# Shaping a minibinder against a Methylosinus peptidase

The target is an S24 family peptidase from Methylosinus, or possibly one domain of it, and the starting design is a minibinder of 63 residues.

Target sequence: MGFNGKTRAATPDAAQLIRSTGFSMAPTIADRALIMVDRFSRDVVDGEIYVVSLGDEVRIKRVHKAISGKITLESDNDDKRLFPDEELSPADSMQLRVRGRAFWTEKEL

Starting design: QIEILFSMRDILRAFRLYLRKNGRRPPTKEVLIETLRELGIPYTDDSVDAAARVFRAMLRALQ

Structure prediction before any mutation:
């Protein structure tokens, strides 16, 4: 995965460097990893990783969208007691804001 | 917990200036700060360390 590879041809204003703290997406995204996010890529493609928000809380999760329209936020960390997947209610699904798609992380997967 | 560090526009502006002045030498913190200051890009001590890691990745991609 690279800045001008197969992931997209984004404008500089469309991409943003962020840092993620936490272990919910380990080992896919390490604690304090640098991540590049394409802010133009906000339509959910099933199974891709997105920066999303519900209310004031911003998260990075793998997003699953069923044919029914049901949204599930997956934590890649296998410890489901600490990092459960979140099946969104219809109300939360309507309030979910997709901020962009993560297309690069500092440590290649 | 998500921390916004830089736009890609700012990183690319800084990288291009850095390359023009320094070639492909590994970045030092002092040179990165000088580069960011010259372009008027806001930074913190922590965001400079992140920029250094990004610059090293981009330099590797040029190889």
């Amino acid at each position: 995965m690279g800045f001008n590879g197969k992931t997209r041809a984004a404008t500089p204003d469309a991409a943003q460097l962020i840092r993620s703290t936490g272990f919910s997406m380990a080992p896919t995204i390490a604690d304090r990893a640098l991540i590049m996010v394409d802010r133009f890529s906000r339509d959910v493609v099933d199974g891709e990783i997105y920066v999303v928000s519900l209310g004031d809380e911003v998260r990075i999760k793998r997003v699953h969208k069923a044919i029914s329209g049901k949204i599930t936020l997956e934590s890649d960390n296998d410890d489901k007691r600490l990092f459960p997947d979140e099946e969104l209610s219809p109300a939360d699904s309507m309030q979910l804001r997709v901020r962009g798609r993560a297309f690069w992380t500092e440590k290649e997967l | 917990q998500i921390e916004i560090l830089f736009s890609m526009r700012d990183i690319l502006r800084a990288f291009r200036l850095y390359l023009r002045k320094n070639g492909r030498r590994p970045p030092t913190k002092e040179v990165l700060i000088e580069t960011l200051r010259e372009l008027g890009i806001p930074y913190t001590d922590d965001s400079v360390d992140a920029a250094a890691r990004v610059f090293r990745a981009m330099l590797r991609a040029l190889q």

The binder lays its opening strand alongside a strand of the target, making backbone hydrogen bonds with the target's L17, R19 and T21. Its first helix rests against the target's P12, A15 and M36, while its third helix lies over L17, R19 and L34.

All structures and binding effects here come from computation, and none has been measured in a lab. Each mutant is compared with the parent sequence, meaning the best design up to that point.

## E to M at position 3

Changing E to M at position 3, in the binder's strand, is predicted to diminish binding. In the parent sequence, E3 holds the target's R19 through both a backbone hydrogen bond and a salt bridge. Methionine has no charge to offer the arginine, which may be the problem, although the mutant has no reliable modelled pose to check.

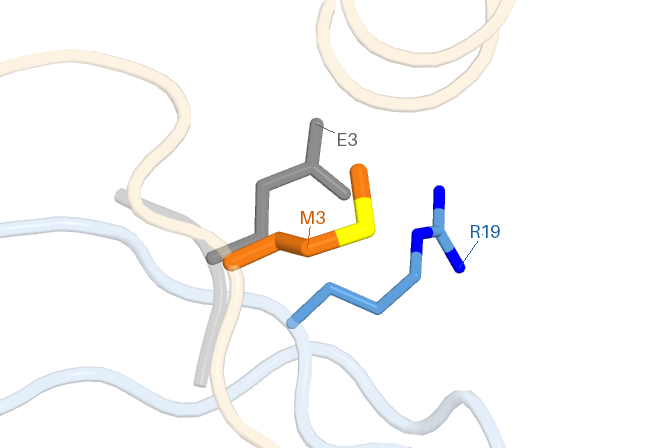
E to M at position 3 beside the target's R19, with the old side chain in gray, the new one in orange and target residues in blue. Dashes in these pictures mark polar contacts in a single prediction; the text counts only contacts that most of the models share.

## L to V at position 5

The mutation L to V at position 5 is predicted to be very harmful. The binder's L5 pairs its backbone with the target's L17 and nestles its side chain against L17, I18 and R19. With valine, the binder cannot be placed with confidence. Valine is hydrophobic and usually comfortable in strands, so its shorter reach is a likely culprit.

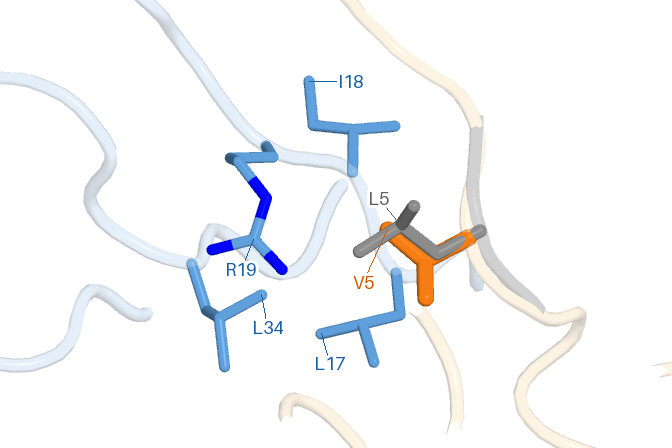
L to V at position 5, with the target's L17, I18, R19 and L34.

## D to S at position 46

Replacing D with S at position 46, in the third helix, is predicted to boost binding. The aspartate forms a salt bridge with the target's R19. Serine trades this for hydrogen bonding to the same arginine, partly through backbone, and the binder's F6 gains a hydrogen bond to the target's Q16.

With the binder's E3 already supplying a negative charge to R19, a compact, neutral partner may fit better here than another acid. S46 joins the parent sequence.

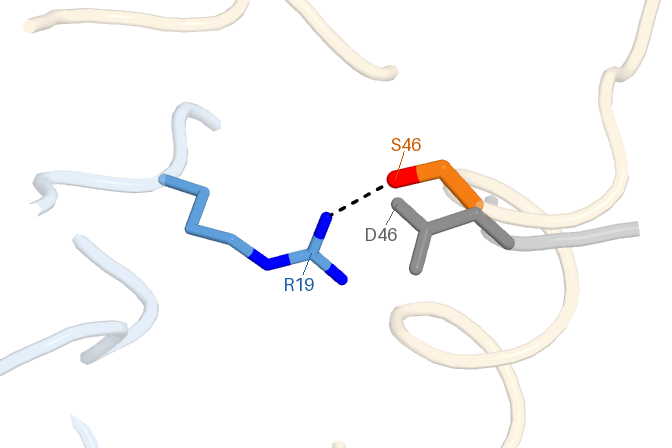
D to S at position 46, next to the target's R19.

## A to L at position 50

A large drop in binding is predicted for A to L at position 50. This third-helix alanine sits against the target's L34, and the leucine mutant yields no trustworthy pose. A bigger hydrophobic group can look attractive opposite a leucine, but the helix may lie too close to the target to accommodate one.

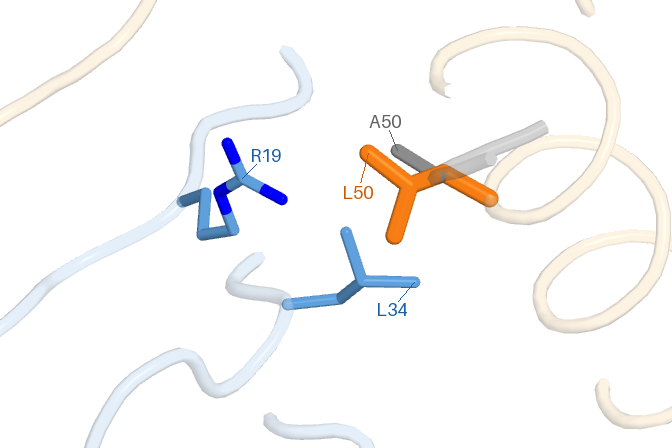
A to L at position 50, with the target's R19 and L34.

## L to N at position 5

Swapping L for N at position 5 is predicted to diminish binding sharply. The contacts of the binder's L5 with the target's L17, I18 and R19 give way to an uncertain pose. Asparagine is near leucine in size, but its polar amide probably makes a poor partner for this largely greasy surface.

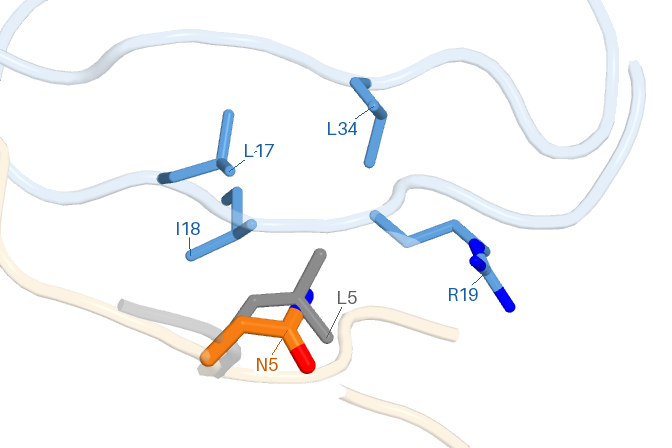
L to N at position 5, among the target's L17, I18, R19 and L34.

## E to G at position 3 and A to G at position 50

Together, E to G at position 3 and A to G at position 50 are predicted to be very harmful. They remove the acid that pairs with the target's R19 and the methyl group that meets its L34, and no dependable pose remains. Glycine also tends to loosen both strands and helices. The blame cannot be divided between the two mutations.

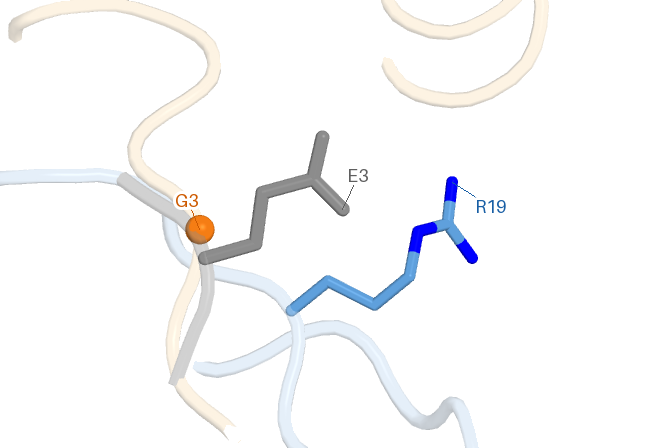
E to G at position 3, beside the target's R19.

## Q to Y at position 1 and I to Y at position 2

The mutant combining Q to Y at position 1 with I to Y at position 2 is predicted to bind far more weakly. In the parent sequence, Q1 makes a backbone hydrogen bond with the target's T21, and I2 tucks against the target's I18, S20, V58 and I60. With tyrosines at both places, the binder's position is unresolved. An aromatic ring may be too bulky for the I2 site, but either mutation could be responsible.

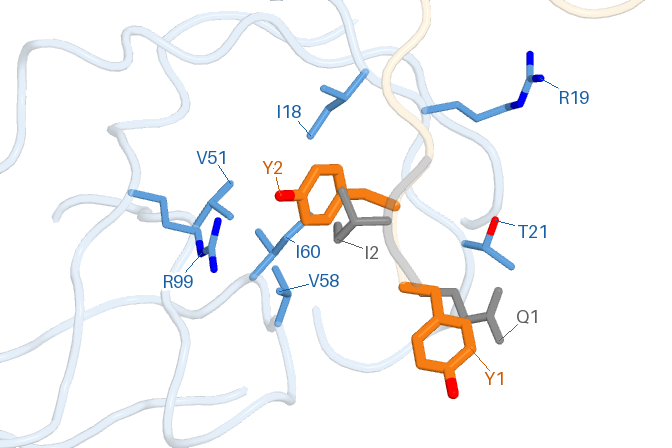
Q to Y at position 1 and I to Y at position 2, with target residues including I18, T21, V58 and I60.

## I to V at position 2 and R to Q at position 9

Pairing I to V at position 2 with R to Q at position 9 is predicted to be harmful. The shorter V2 still meets the target's I18, V58 and I60 but no longer reaches S20. In the first helix, Q9 keeps the arginine's backbone hydrogen bond and packing with the target's P12. Looser packing at position 2 or the lost charge at position 9 could matter, and this mutant does not separate them.

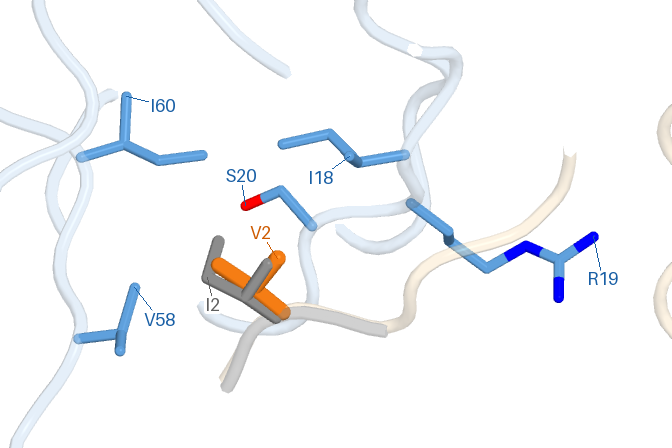
I to V at position 2, with the target's I18, R19, S20, V58 and I60.

## M to L at position 8

M to L at position 8, in the first helix, is predicted to be helpful. Both residues lie against the target's P12, A15 and M36 and make a backbone hydrogen bond with A15, so the contacts alone do not explain the gain. Leucine is less flexible than methionine and may give up less freedom when it settles into this hydrophobic patch. L8 is carried forward.

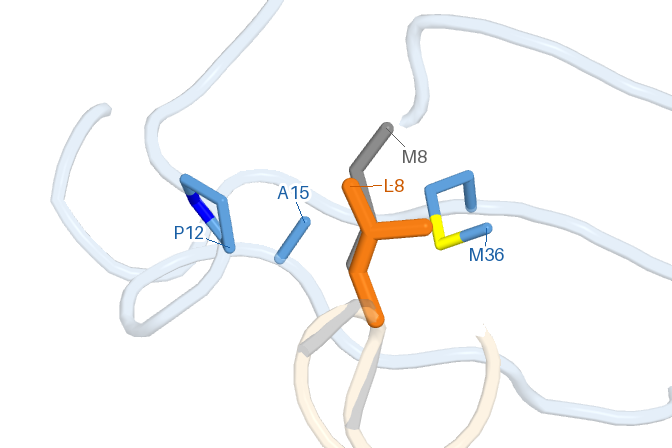
M to L at position 8, with the target's P12, A15 and M36.

## L to N at position 5, with L8 in place

Tried on the updated parent sequence, L to N at position 5 is again predicted to be very harmful. Leucine's packing against the target's L17, I18 and R19 is once more replaced by an unreliable pose. Taken with the valine mutant, this suggests that the site needs both leucine's reach and its nonpolar character.

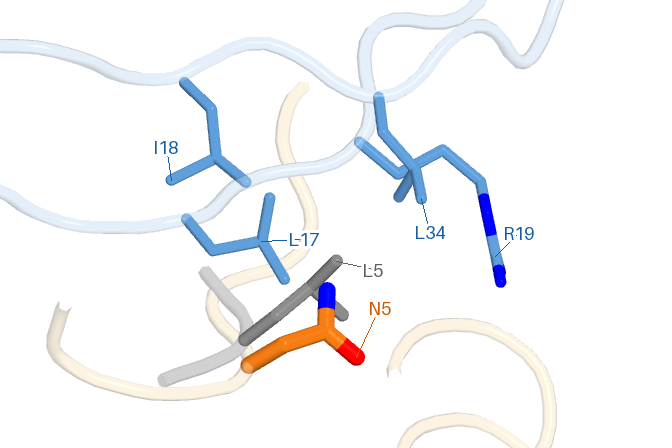
L to N at position 5, shown against the target's L17, I18, R19 and L34.

## E to K at position 3

Predicted binding falls steeply with E to K at position 3. Lysine keeps the backbone hydrogen bond with the target's R19 but loses the salt bridge, bringing a positive charge near another. Along the binder's strand, I2 loses touch with the target's V58, and F6 loses its hydrogen bond to Q16. Every replacement tried for E3 points to the value of an acid here.

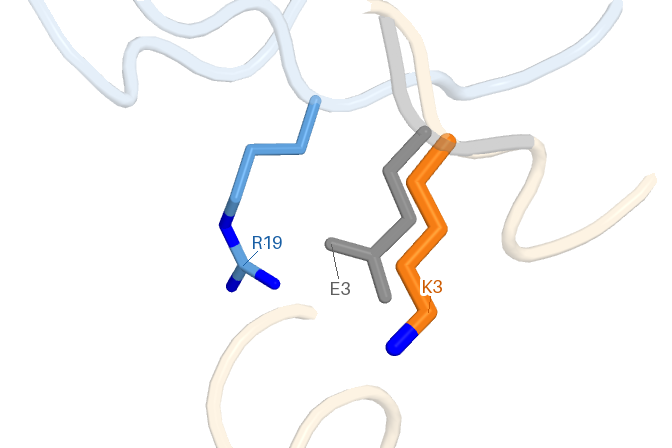
E to K at position 3, next to the target's R19.

## Q to S at position 1 and A to I at position 57

Making Q to S at position 1 along with A to I at position 57 is predicted to boost binding. S1 retains the backbone hydrogen bond with the target's T21. In the third helix, A57 has no consistent contact with the target, whereas I57 reaches the target's W104. The binder's R9 also comes to rest against the target's D13.

Isoleucine against a tryptophan ring is a plausible source of the gain, but neither mutation is tested alone. Both enter the parent sequence.

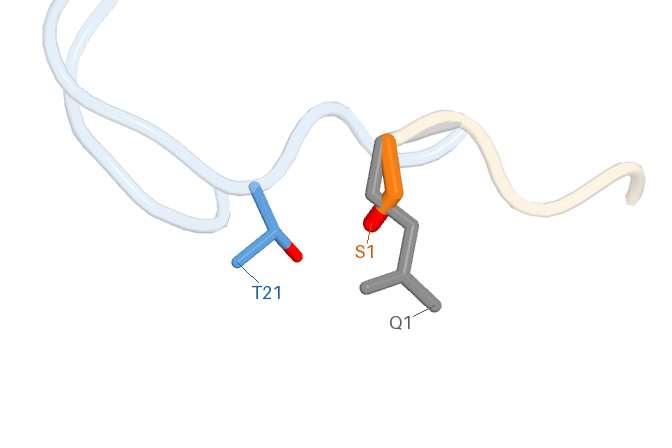
Q to S at position 1, beside the target's T21.

## L to M at position 12

The mutation L to M at position 12 is predicted to be harmless, with binding about the same. The binder's L12, in the first helix, touches the target's P12, while methionine finds no lasting partner. The binder's R9 and I11 also lose their packing against the target's D13 and L17, respectively. These contacts appear to be dispensable in this mutant, but with nothing gained, the parent sequence keeps L12.

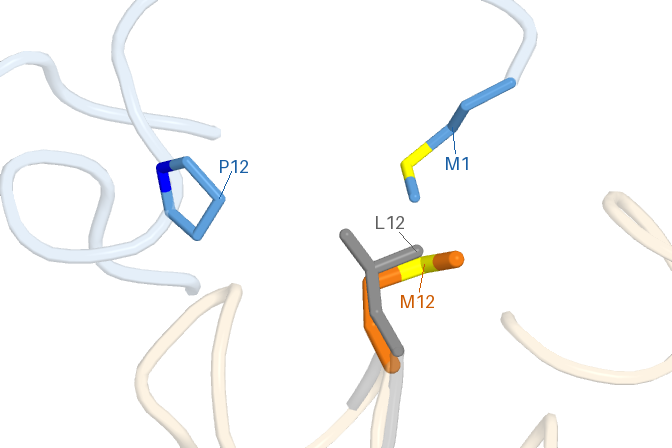
L to M at position 12 of the binder, with the target's M1 and P12.

## S to P at position 46

Putting P in place of S at position 46 is predicted to diminish binding. Serine hydrogen bonds with the target's R19, but proline only grazes it, and the binder's R9 stops packing against the target's D13. Proline has neither a hydroxyl nor a backbone NH, so it is probably ill equipped for this polar contact.

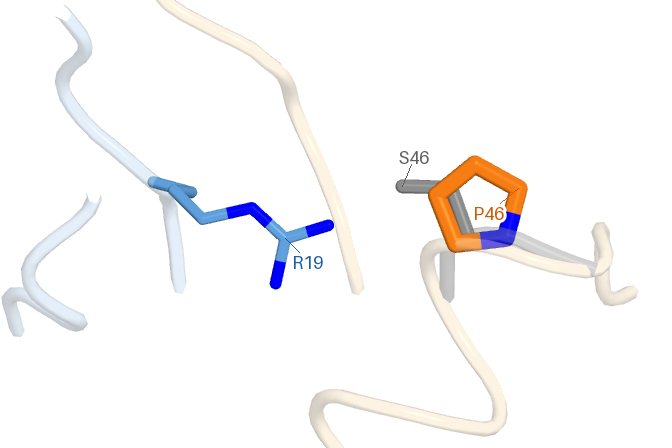
S to P at position 46, near the target's R19.

## S to E at position 46

S to E at position 46 is predicted to be strongly harmful. Glutamate might seem a natural partner for the target's R19, yet it makes little contact, and serine's hydrogen bonding is gone. The binder's R53 also loses its packing on the target's L34, as does R9 on D13. Since serine outperforms both acids and proline, the position seems to call for a short hydrogen-bonding group more than a charge.

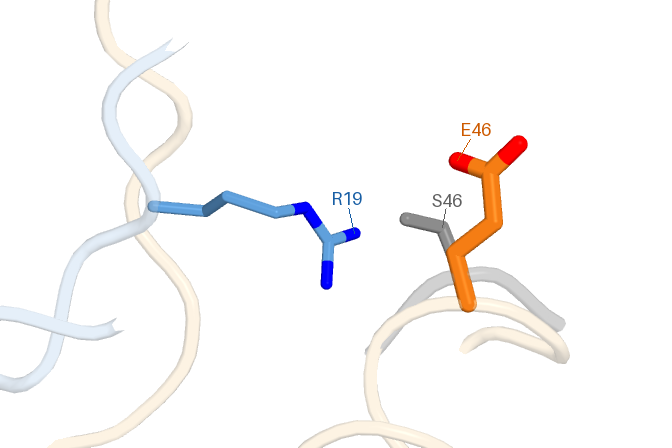
S to E at position 46, near the target's R19.

## R to E at position 9

Reversing the charge with R to E at position 9 is predicted to be harmful. In this parent sequence, R9 packs against the target's P12 and D13 and forms a salt bridge with D13. Glutamate preserves the packing and backbone hydrogen bond with P12 but loses D13 altogether. A positive side chain probably suits this acidic stretch of loop better.

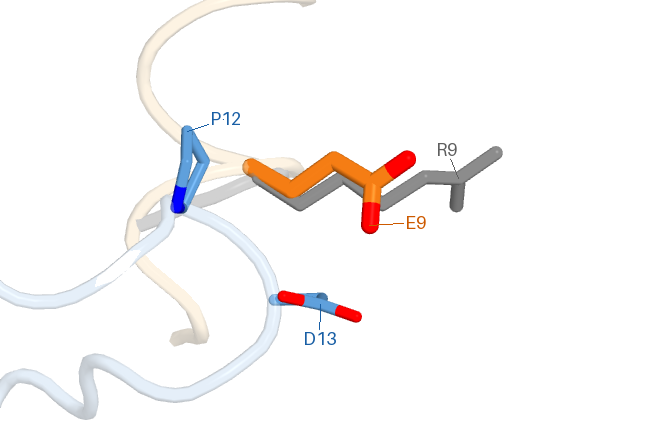
R to E at position 9, with the target's P12 and D13.

## A to V at position 50

With A to V at position 50, binding is predicted to weaken greatly. Alanine now only brushes the target's R19 and L34, and valine does make fuller contact with L34. However, the binder's S46 loses its backbone hydrogen bond to the target's R19, V54 leaves L17, and I2 leaves I60. As with leucine, the extra bulk may prop the helix away from the target, so that a local gain costs contacts elsewhere.

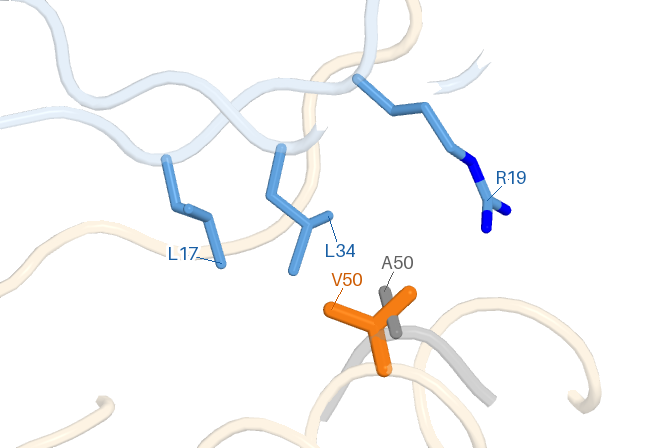
A to V at position 50, with the target's L17, R19 and L34.

## What this target wants from a binder

The best design carries Q to S at position 1, M to L at position 8, D to S at position 46 and A to I at position 57. Its modelled interface is confident, and it is predicted to bind far better than the starting design.

Final design: SIEILFSLRDILRAFRLYLRKNGRRPPTKEVLIETLRELGIPYTDSSVDAAARVFRIMLRALQ

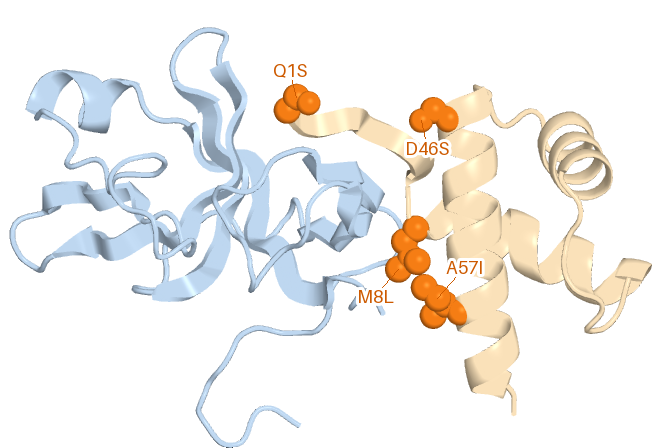
The whole final complex, with the target in pale blue, the binder in pale orange and side chains that differ from the start as orange spheres.

The predictions favor a binder strand that pairs with the target's backbone at L17, R19 and T21. On that strand, they favor an acid at position 3 for the target's R19 and leucine at position 5 against L17 and I18. Isoleucine at position 2 suits the target's I18, V58 and I60, though its replacements appear only alongside other mutations.

In the binder's first helix, the preferred residues are leucine at position 8, against the target's P12, A15 and M36, and arginine at position 9, near D13. Position 12 accepts leucine or methionine. In the third helix, the predictions favor serine at position 46 for the target's R19 and a small alanine at position 50. Isoleucine at position 57 adds a contact with the target's W104, with a predicted benefit seen only together with S1.

The changes they warn against are removing or reversing the charge at position 3, shortening position 5 or making it polar, putting an acid at position 9, using an acid or proline at position 46, and adding bulk at position 50.